# Minibinder design against a HupH C-terminal domain protein

Target sequence: MTSLSDIPVLAPRGEPLPGESPVVSAVLNQVMELLAQFLASGTAAALDLRRVPRMDAATYQQLKDALSTGEVTATVAADVRVEISETQYPGVWWVTHRNERGDIVTELIEVTEVPAILKSHVADMRAGLQRLEQALALPSSREGTPAPA

Starting binder sequence: SSDSITEEELEELRRALEEAARSLGQLAALLLAAVPRSKREKIHEAFKDYYDNGGNVTREQFAEALRKLLEAARDDEELRRVAQVVLDVVEAN

Here is the predicted structure of the unmutated complex.
């Protein structure tokens, strides 16, 4: 019978690849921990890339290459634009908020099933239902447009 | 840049990453995600200085943007409650 002392310690920190920035390795290990936390408890989390120290342009590009891309992209096309890209790790999302000039205001690695900003709000859905009802049920209702919700 | 990192430097980096997870940028993103799109324009207007400065603001400046939002939302109880929760988090420091 195997003793409990023979069971390996789970979740050891990964060793950096040769030539990999220590900053990139640290970020990847933190992302791994957040993903493990999500799988264990369902708790979503995010990491603000602009708060990571020593994130120079080369390091940023190494991190972007390391996380790569997955199958999903999305855009919230408004005055303040949000760009969302799934990384190669399901549940790990690269999320960028830009101002009207295109400057990055916030940049996150979000660890969750789906980034929250993509979820339709109930109030928006109710307004959409009202617009559909007007378009389909009452031809005379095409004369009036509801005020923006 | 150096390829080696001391244990003290690695621990300092770990603490900085934990701080980054509770940043003003994350709070701004959560605020936007918590409200319907019709109310996001009020957030963008109240947070104009935040967005114009590329998110490079102090906690006090961020709190001021939230207070502007609270004033702009005088007649919107739901928006006021969300904004107040975020303000409480900012001011807990």
């Amino acid at each position: 019978m195997t003793s409990l002392s023979d069971i390996p310690v789970l979740a050891p920190r990964g060793e950096p690849l040769p030539g990999e920035s220590p900053v990139v390795s640290a970020v990847l290990n933190q992302v791994m921990e957040l993903l493990a936390q999500f799988l264990a408890s369902g708790t979503a989390a995010a990491l603000d890339l602009r708060r990571v120290p020593r994130m120079d342009a080369a390091t940023y590009q190494q991190l972007k290459d390391a996380l790569s891309t997955g199958e999903v992209t999305a855009t919230v096309a408004a005055d303040v634009r949000v760009e969302i890209s799934e990384t190669q790790y399901p549940g790990v999302w690269w999320v960028t908020h830009r101002n009207e000039r295109g400057d990055i205001v916030t940049e996150l690695i979000e660890v969750t099933e789906v980034p929250a900003i993509l979820k339709s709000h109930v109030a928006d859905m109710r307004a959409g239902l009202q617009r559909l009802e007007q378009a389909l049920a009452l031809p005379s209702s095409r004369e009036g447009t509801p005020a923006p919700a | 840049s150096s390829d080696s990192i001391t244990e003290e430097e690695l621990e300092e980096l770990r603490r900085a990453l934990e701080e980054a997870a509770r940043s003003l940028g994350q709070l701004a993103a959560l605020l936007l995600a918590a409200v319907p799109r019709s109310k996001r324009e009020k957030i963008h207007e109240a947070f104009k200085d935040y967005y114009d400065n590329g998110g490079n603001v102090t906690r006090e400046q961020f709190a001021e943007a939230l207070r502007k939002l609270l004033e702009a939302a005088r007649d919107d109880e739901e928006l006021r409650r969300v904004a107040q929760v975020v303000l409480d988090v900012v001011e807990a420091n």

The target was a HupH hydrogenase expression protein C-terminal domain-containing protein from Chromatiaceae, and the binder was a helical minibinder of 93 residues. Every structure and binding effect described here was computed rather than measured.

The starting binder lay across target strands carrying Ala46, Asp48, Val105 and Thr106. It also reached target helix residues, including Arg50, Ala116, Ile117 and Asp124, and loops bearing Val80, Asn99, Arg101 and His121.

## The nonpolar patches and binder helices

The first mutant was Ala21Met + Ala33Arg + His44Val. Binder Ala21 had no stable contact, Ala33 rested on target Ala116 and Ile117, and His44 on target Val80. It ranked worse than the start, which remained the current lead. Met21 reached target Gln30, Leu34 and Leu47, Arg33 kept alanine's partners, and Val44 added target Asp79. A charge against a nonpolar patch may have outweighed these additions.

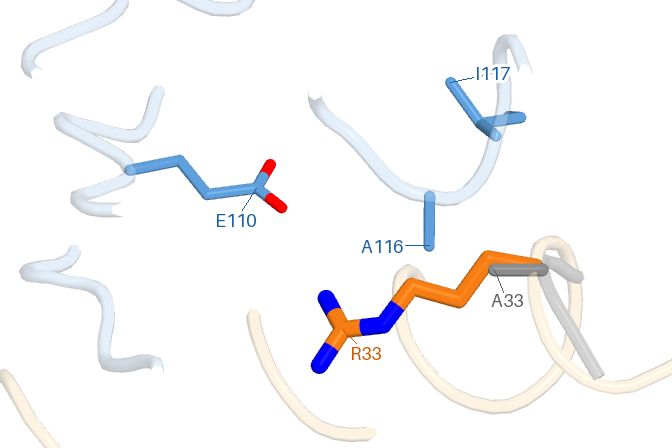
Ala33Arg near target Glu110, Ala116 and Ile117, with the old side chain gray, the new one orange and target residues blue. These views use one predicted model apiece and draw its polar contacts as dashes; the discussion ignores those that don't recur across predictions.

In Leu10Phe + Tyr50Phe + Gly54Pro, Leu10 had lacked a partner, Tyr50 had touched target Val105 and hydrogen-bonded to Thr106, and the Gly54 backbone had bonded to target Arg50. The combination was computed to be highly unfavorable. No reliable pose emerged, possibly because the tyrosine hydroxyl was gone or proline distorted the loop.

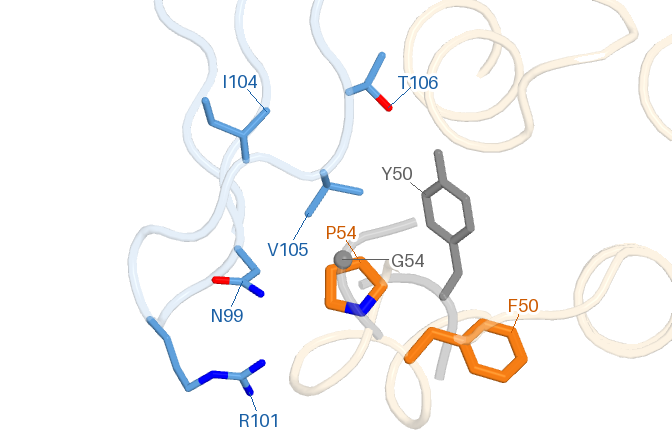
Tyr50Phe + Gly54Pro laid onto the earlier pose, near target Asn99, Arg101, Val105 and Thr106.

Glu9Asp + Ala21Ser + Glu78Gln changed residues with no lasting hold on the target. This mutant ranked far worse and could not be placed with confidence. The contacts did not explain why.

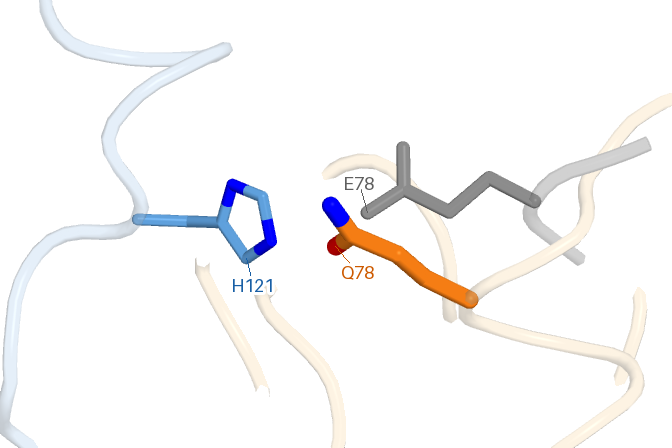
Glu78Gln laid onto the earlier pose, with target His121.

## The binder loops and the target strands

Ser23Leu + Leu32Tyr + Val35Ala replaced a serine that hydrogen-bonded to target Asp48. Binder Leu32 had only grazed target His97 and Ile117, and Val35 target His121. The mutations were predicted to destabilize the complex greatly, leaving its geometry uncertain. Leucine has no hydroxyl to offer a carboxylate, a plausible cause, though not an isolated one.

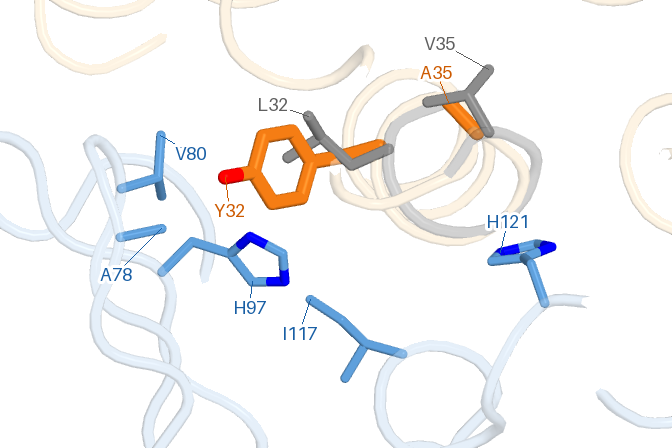
Leu32Tyr + Val35Ala with target Val80, His97, Ile117 and His121.

Next came Leu10Asn + Ser23Ala + Arg40His. Leu10 had no regular partner, Ser23 held target Asp48, and Arg40 leaned on target Ile117. It ranked far worse than the current lead, with no dependable pose. Loss of the serine hydroxyl may have mattered, as may asparagine's poor fit in a helix.

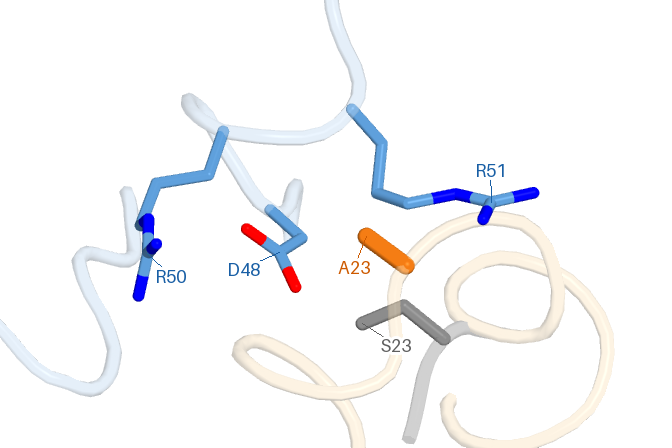
Ser23Ala laid onto the earlier pose, near target Asp48, Arg50 and Arg51.

Pro36Val + Gly54Val + Gly55Leu altered binder loops. Pro36 had sat against target His121 and Ala123, Gly54 had bonded to target Arg50, and Gly55 had brushed target Arg50 and Val105. The computed effect was strongly unfavorable, and no convincing arrangement was found. Glycine and proline suit turns that branched residues may have strained.

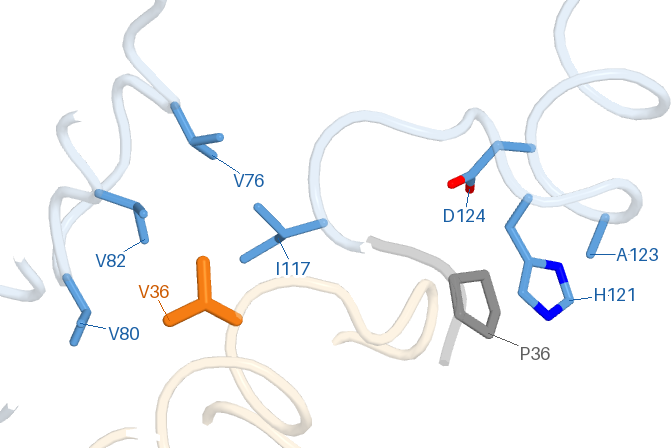
Pro36Val laid onto the earlier pose, near target His121, Ala123 and Asp124.

In Gln26Tyr + His44Phe + Gly54Asn, the old residues had contacted target Ala46, Val80 and Arg50, respectively. The mutant ranked better and became the current lead. Tyr26 covered target Ala45, Ala46, Leu108 and Glu110, and Phe44 met target Asp79 and Val80. Asn54 kept the backbone bond to target Arg50, added hydrogen bonds to Asn99 and Arg101, and touched Asp103, while binder Arg40 eased off target Ile117. Broader aromatic packing and the amide's bonds could both have helped, but their shares could not be separated.

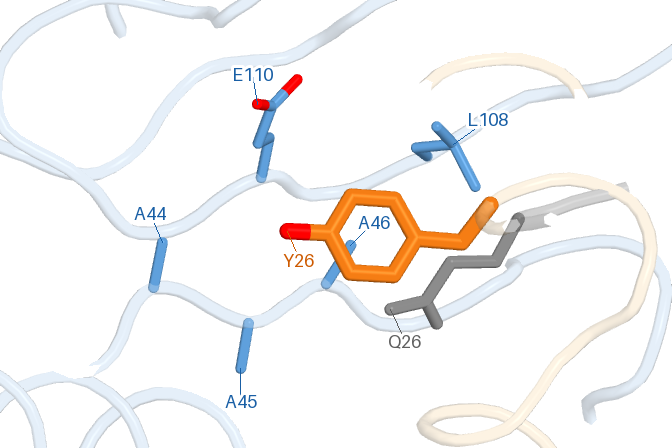
Gln26Tyr with target Ala45, Ala46, Leu108 and Glu110.

Ala21Met + Gly25Ala + Tyr50Leu was built on that lead, where Ala21 skimmed target Ala46 and Leu47, Gly25 skimmed target Asp48 and Thr106, and Tyr50 lay on target Val105. It was predicted to destabilize the complex severely. Ala25 stayed marginal, and neither Met21 nor Leu50 held a contact. Binder Tyr51 and Asn54 lost their bonds to target Asn99, as did Asp52 to target Arg101, suggesting that Tyr50 had braced this stretch.

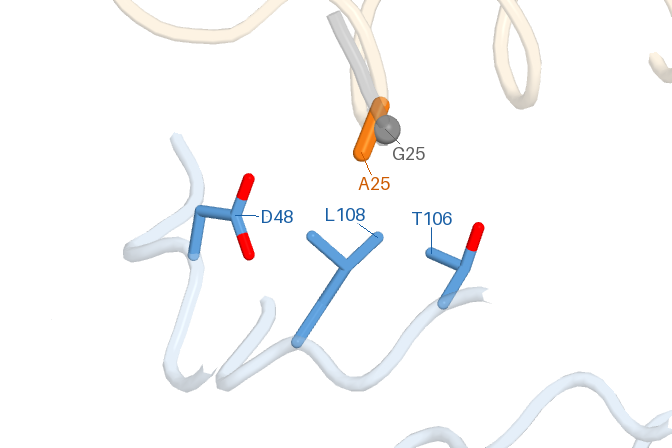
Gly25Ala with target Asp48, Thr106 and Leu108.

Ala21Tyr + Tyr26Ser + Ala29Ser exchanged the ring lying over the target strands and two alanines in light contact, Ala21 with target Ala46 and Leu47, and Ala29 with target His97 and Leu108. The ranking was essentially unchanged, so the current lead stayed. Tyr21 grazed target Thr2, Ser26 made only faint contacts, and Ser29 hydrogen-bonded to target His97. Either that bond offset the lost packing, or Tyr26 contributed little.

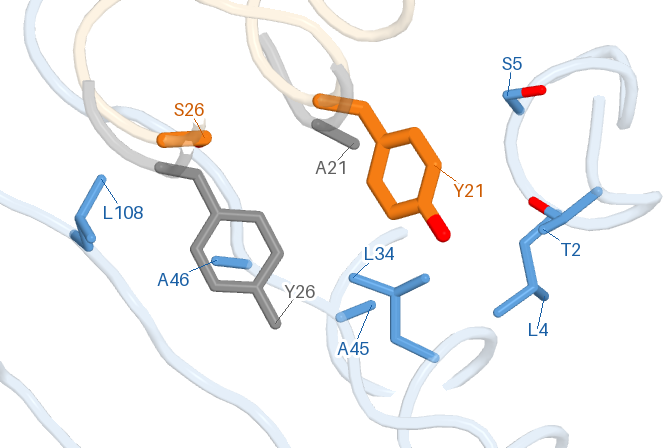
Tyr26Ser + Ala21Tyr with target Thr2, Ala45, Ala46 and Leu108.

## The target helices and the rim of the site

Before Arg14Glu + Ala20Ser + Ala33Val, binder Arg14 sat near the like-charged target Arg13. Ala20 shared a backbone hydrogen bond with target Asp48 and touched Arg51, while Ala33 met target Ala116 and Ile117. The mutant ranked far worse and gave no trustworthy pose. Serine and valine favor helices less than alanine does, which may have outweighed any relief of repulsion.

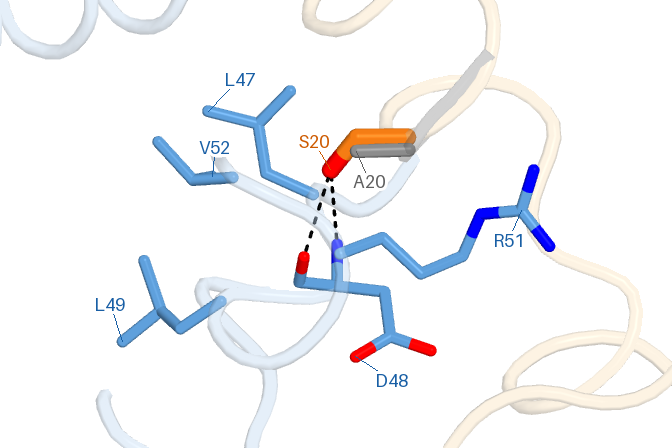
Ala20Ser with target Leu47, Asp48 and Arg51.

Ser23Glu + Ala33Tyr + Ala34Leu changed the serine bonded to target Asp48, the alanine on target Ala116 and Ile117, and its neighbor just reaching target His121. This set was computed to be very unfavorable. Glu23 lay against target Arg51 instead, Tyr33 met only target Ala116, and Leu34 remained peripheral. Putting a carboxylate in place of the hydrogen-bond donor beside Asp48 was the likeliest problem.

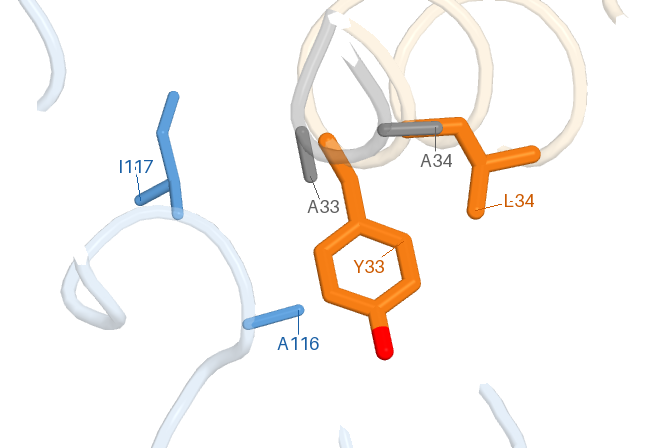
Ala33Tyr + Ala34Leu with target Ala116 and Ile117.

In Glu19Ala + Ala20Asn + Phe44Arg, Glu19 had no steady partner, Ala20 had engaged target Asp48 and Arg51, and Phe44 target Asp79 and Val80. It ranked worse. In a shifted pose, Asn20 bonded to the backbone of target Ala44 and Ala46, Arg44 formed a salt bridge with target Asp79, and Tyr26 bonded to target Glu110. Binder Ser23, Tyr50 and Tyr51 lost packing against target Asp48, Val105 and Val80, respectively, which the new polar contacts apparently did not repay.

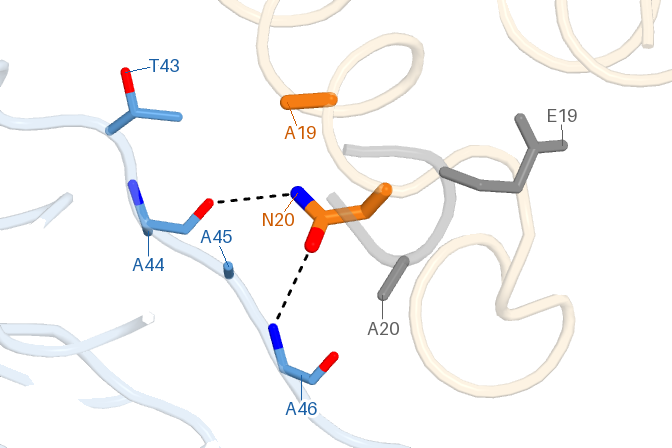
Ala20Asn + Glu19Ala near target Thr43, Ala44, Ala45 and Ala46, with the old binder laid onto the new pose.

Arg14Tyr + Val35Asn + Asp52Pro replaced the arginine near target Arg13, the valine brushing target His121, and the aspartate whose backbone bonded to target Arg101. The prediction was a destabilized complex. The binder moved, with Tyr14 on target Ala26, Phe44 on target Asn99, and the Pro52 and Asn53 backbones bonded to target Arg50. Tyr50 left target Val105, and Tyr51 left target Val80 and Asn99, perhaps because proline disturbed their helix.

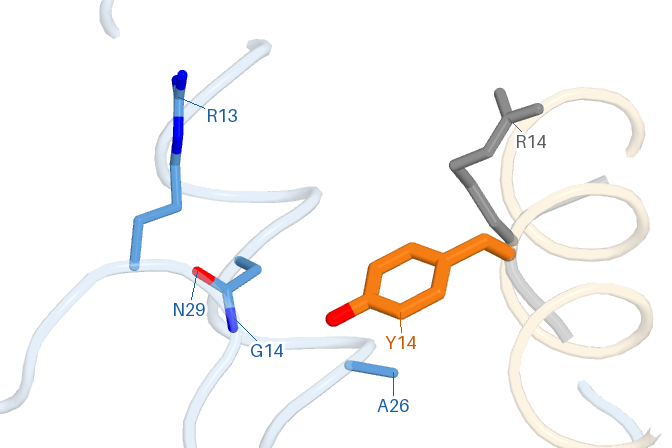
Arg14Tyr with target Arg13, Gly14, Ala26 and Asn29.

Of the residues changed in Arg22Asp + Ala33Tyr + Glu41Gly, only Ala33 had stable partners, target Ala116 and Ile117. The mutant was predicted to stabilize the complex and became the current lead. Tyr33 kept both partners, hydrogen-bonded to target Glu110, and made a backbone bond to His121. The Asp22 backbone bonded to target Arg51, while Gly41 remained unengaged. Elsewhere, binder Asp3 gained a salt bridge to target Arg126, and binder Tyr26 and Ser38 gained hydrogen bonds to target Ala46 and Asp124. Tyrosine plausibly suited a nonpolar patch edged by an acid, but its poor showing alongside Ser23Glu + Ala34Leu suggested that any benefit depended on context.

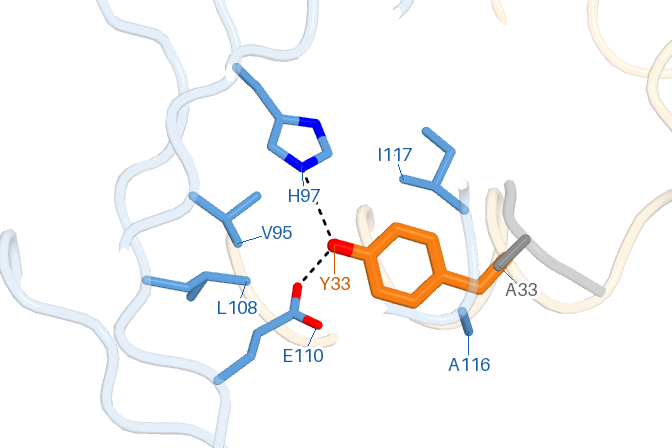
Ala33Tyr with target Leu108, Glu110, Ala116 and Ile117.

Ser2Arg + Ser23Leu + Arg40Tyr followed on that lead. Ser2 had lightly touched target Val122 and Arg126, Ser23 had bonded to target Asp48, and Arg40 had skirted target Ile117 and His121. It ranked far worse, and its placement was unresolved. Losing the Asp48 bond was again a likely cause.

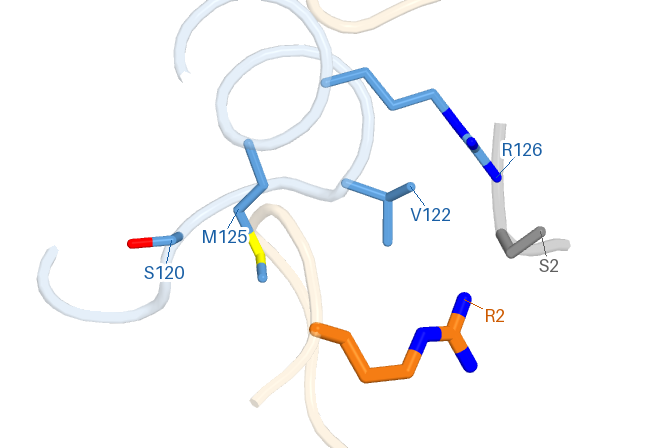
Ser2Arg laid onto the earlier pose, near target Val122 and Arg126.

## The whole interface

The best design carried Arg22Asp + Gln26Tyr + Ala33Tyr + Glu41Gly + His44Phe + Gly54Asn. It ranked far better than the start, with a confidently predicted interface.

Final binder sequence: SSDSITEEELEELRRALEEAADSLGYLAALLLYAVPRSKRGKIFEAFKDYYDNNGNVTREQFAEALRKLLEAARDDEELRRVAQVVLDVVEAN

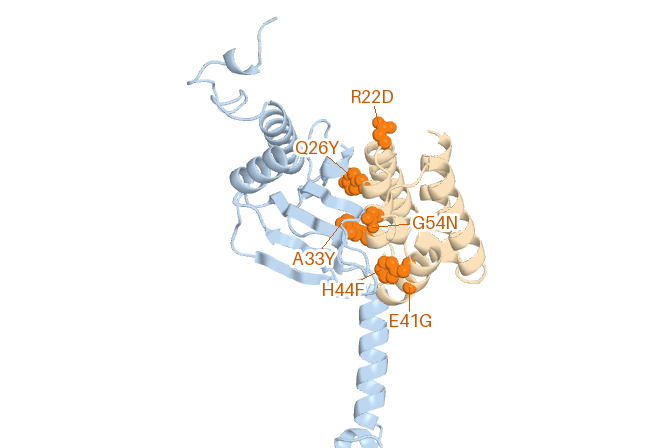
The final complex, with the target pale blue, the binder pale orange and side chains that differ from the start as orange spheres.

Because mutations always came in groups, preferences at single positions were inferred. The predictions most consistently favored keeping binder Ser23 as a small hydrogen-bond donor to target Asp48. They also favored Tyr50 and Tyr51 over target Val105 and Val80, and alanine at binder position 20. The preferred additions were phenylalanine at binder position 44 against target Val80, asparagine at 54 toward target Asn99 and Arg101, and tyrosine at 33 spanning target Glu110, Ala116 and Ile117, accompanied by Asp22 near target Arg51. Binder Tyr26 appeared replaceable, at least alongside Ala21Tyr + Ala29Ser.

The predictions disfavored mutants that replaced binder Ser23 or Tyr50, put proline or branched nonpolar residues at the tested positions between 52 and 55, or placed arginine or valine at 33 or 44. New polar contacts were not favored when they came at the cost of the Tyr50 and Tyr51 packing.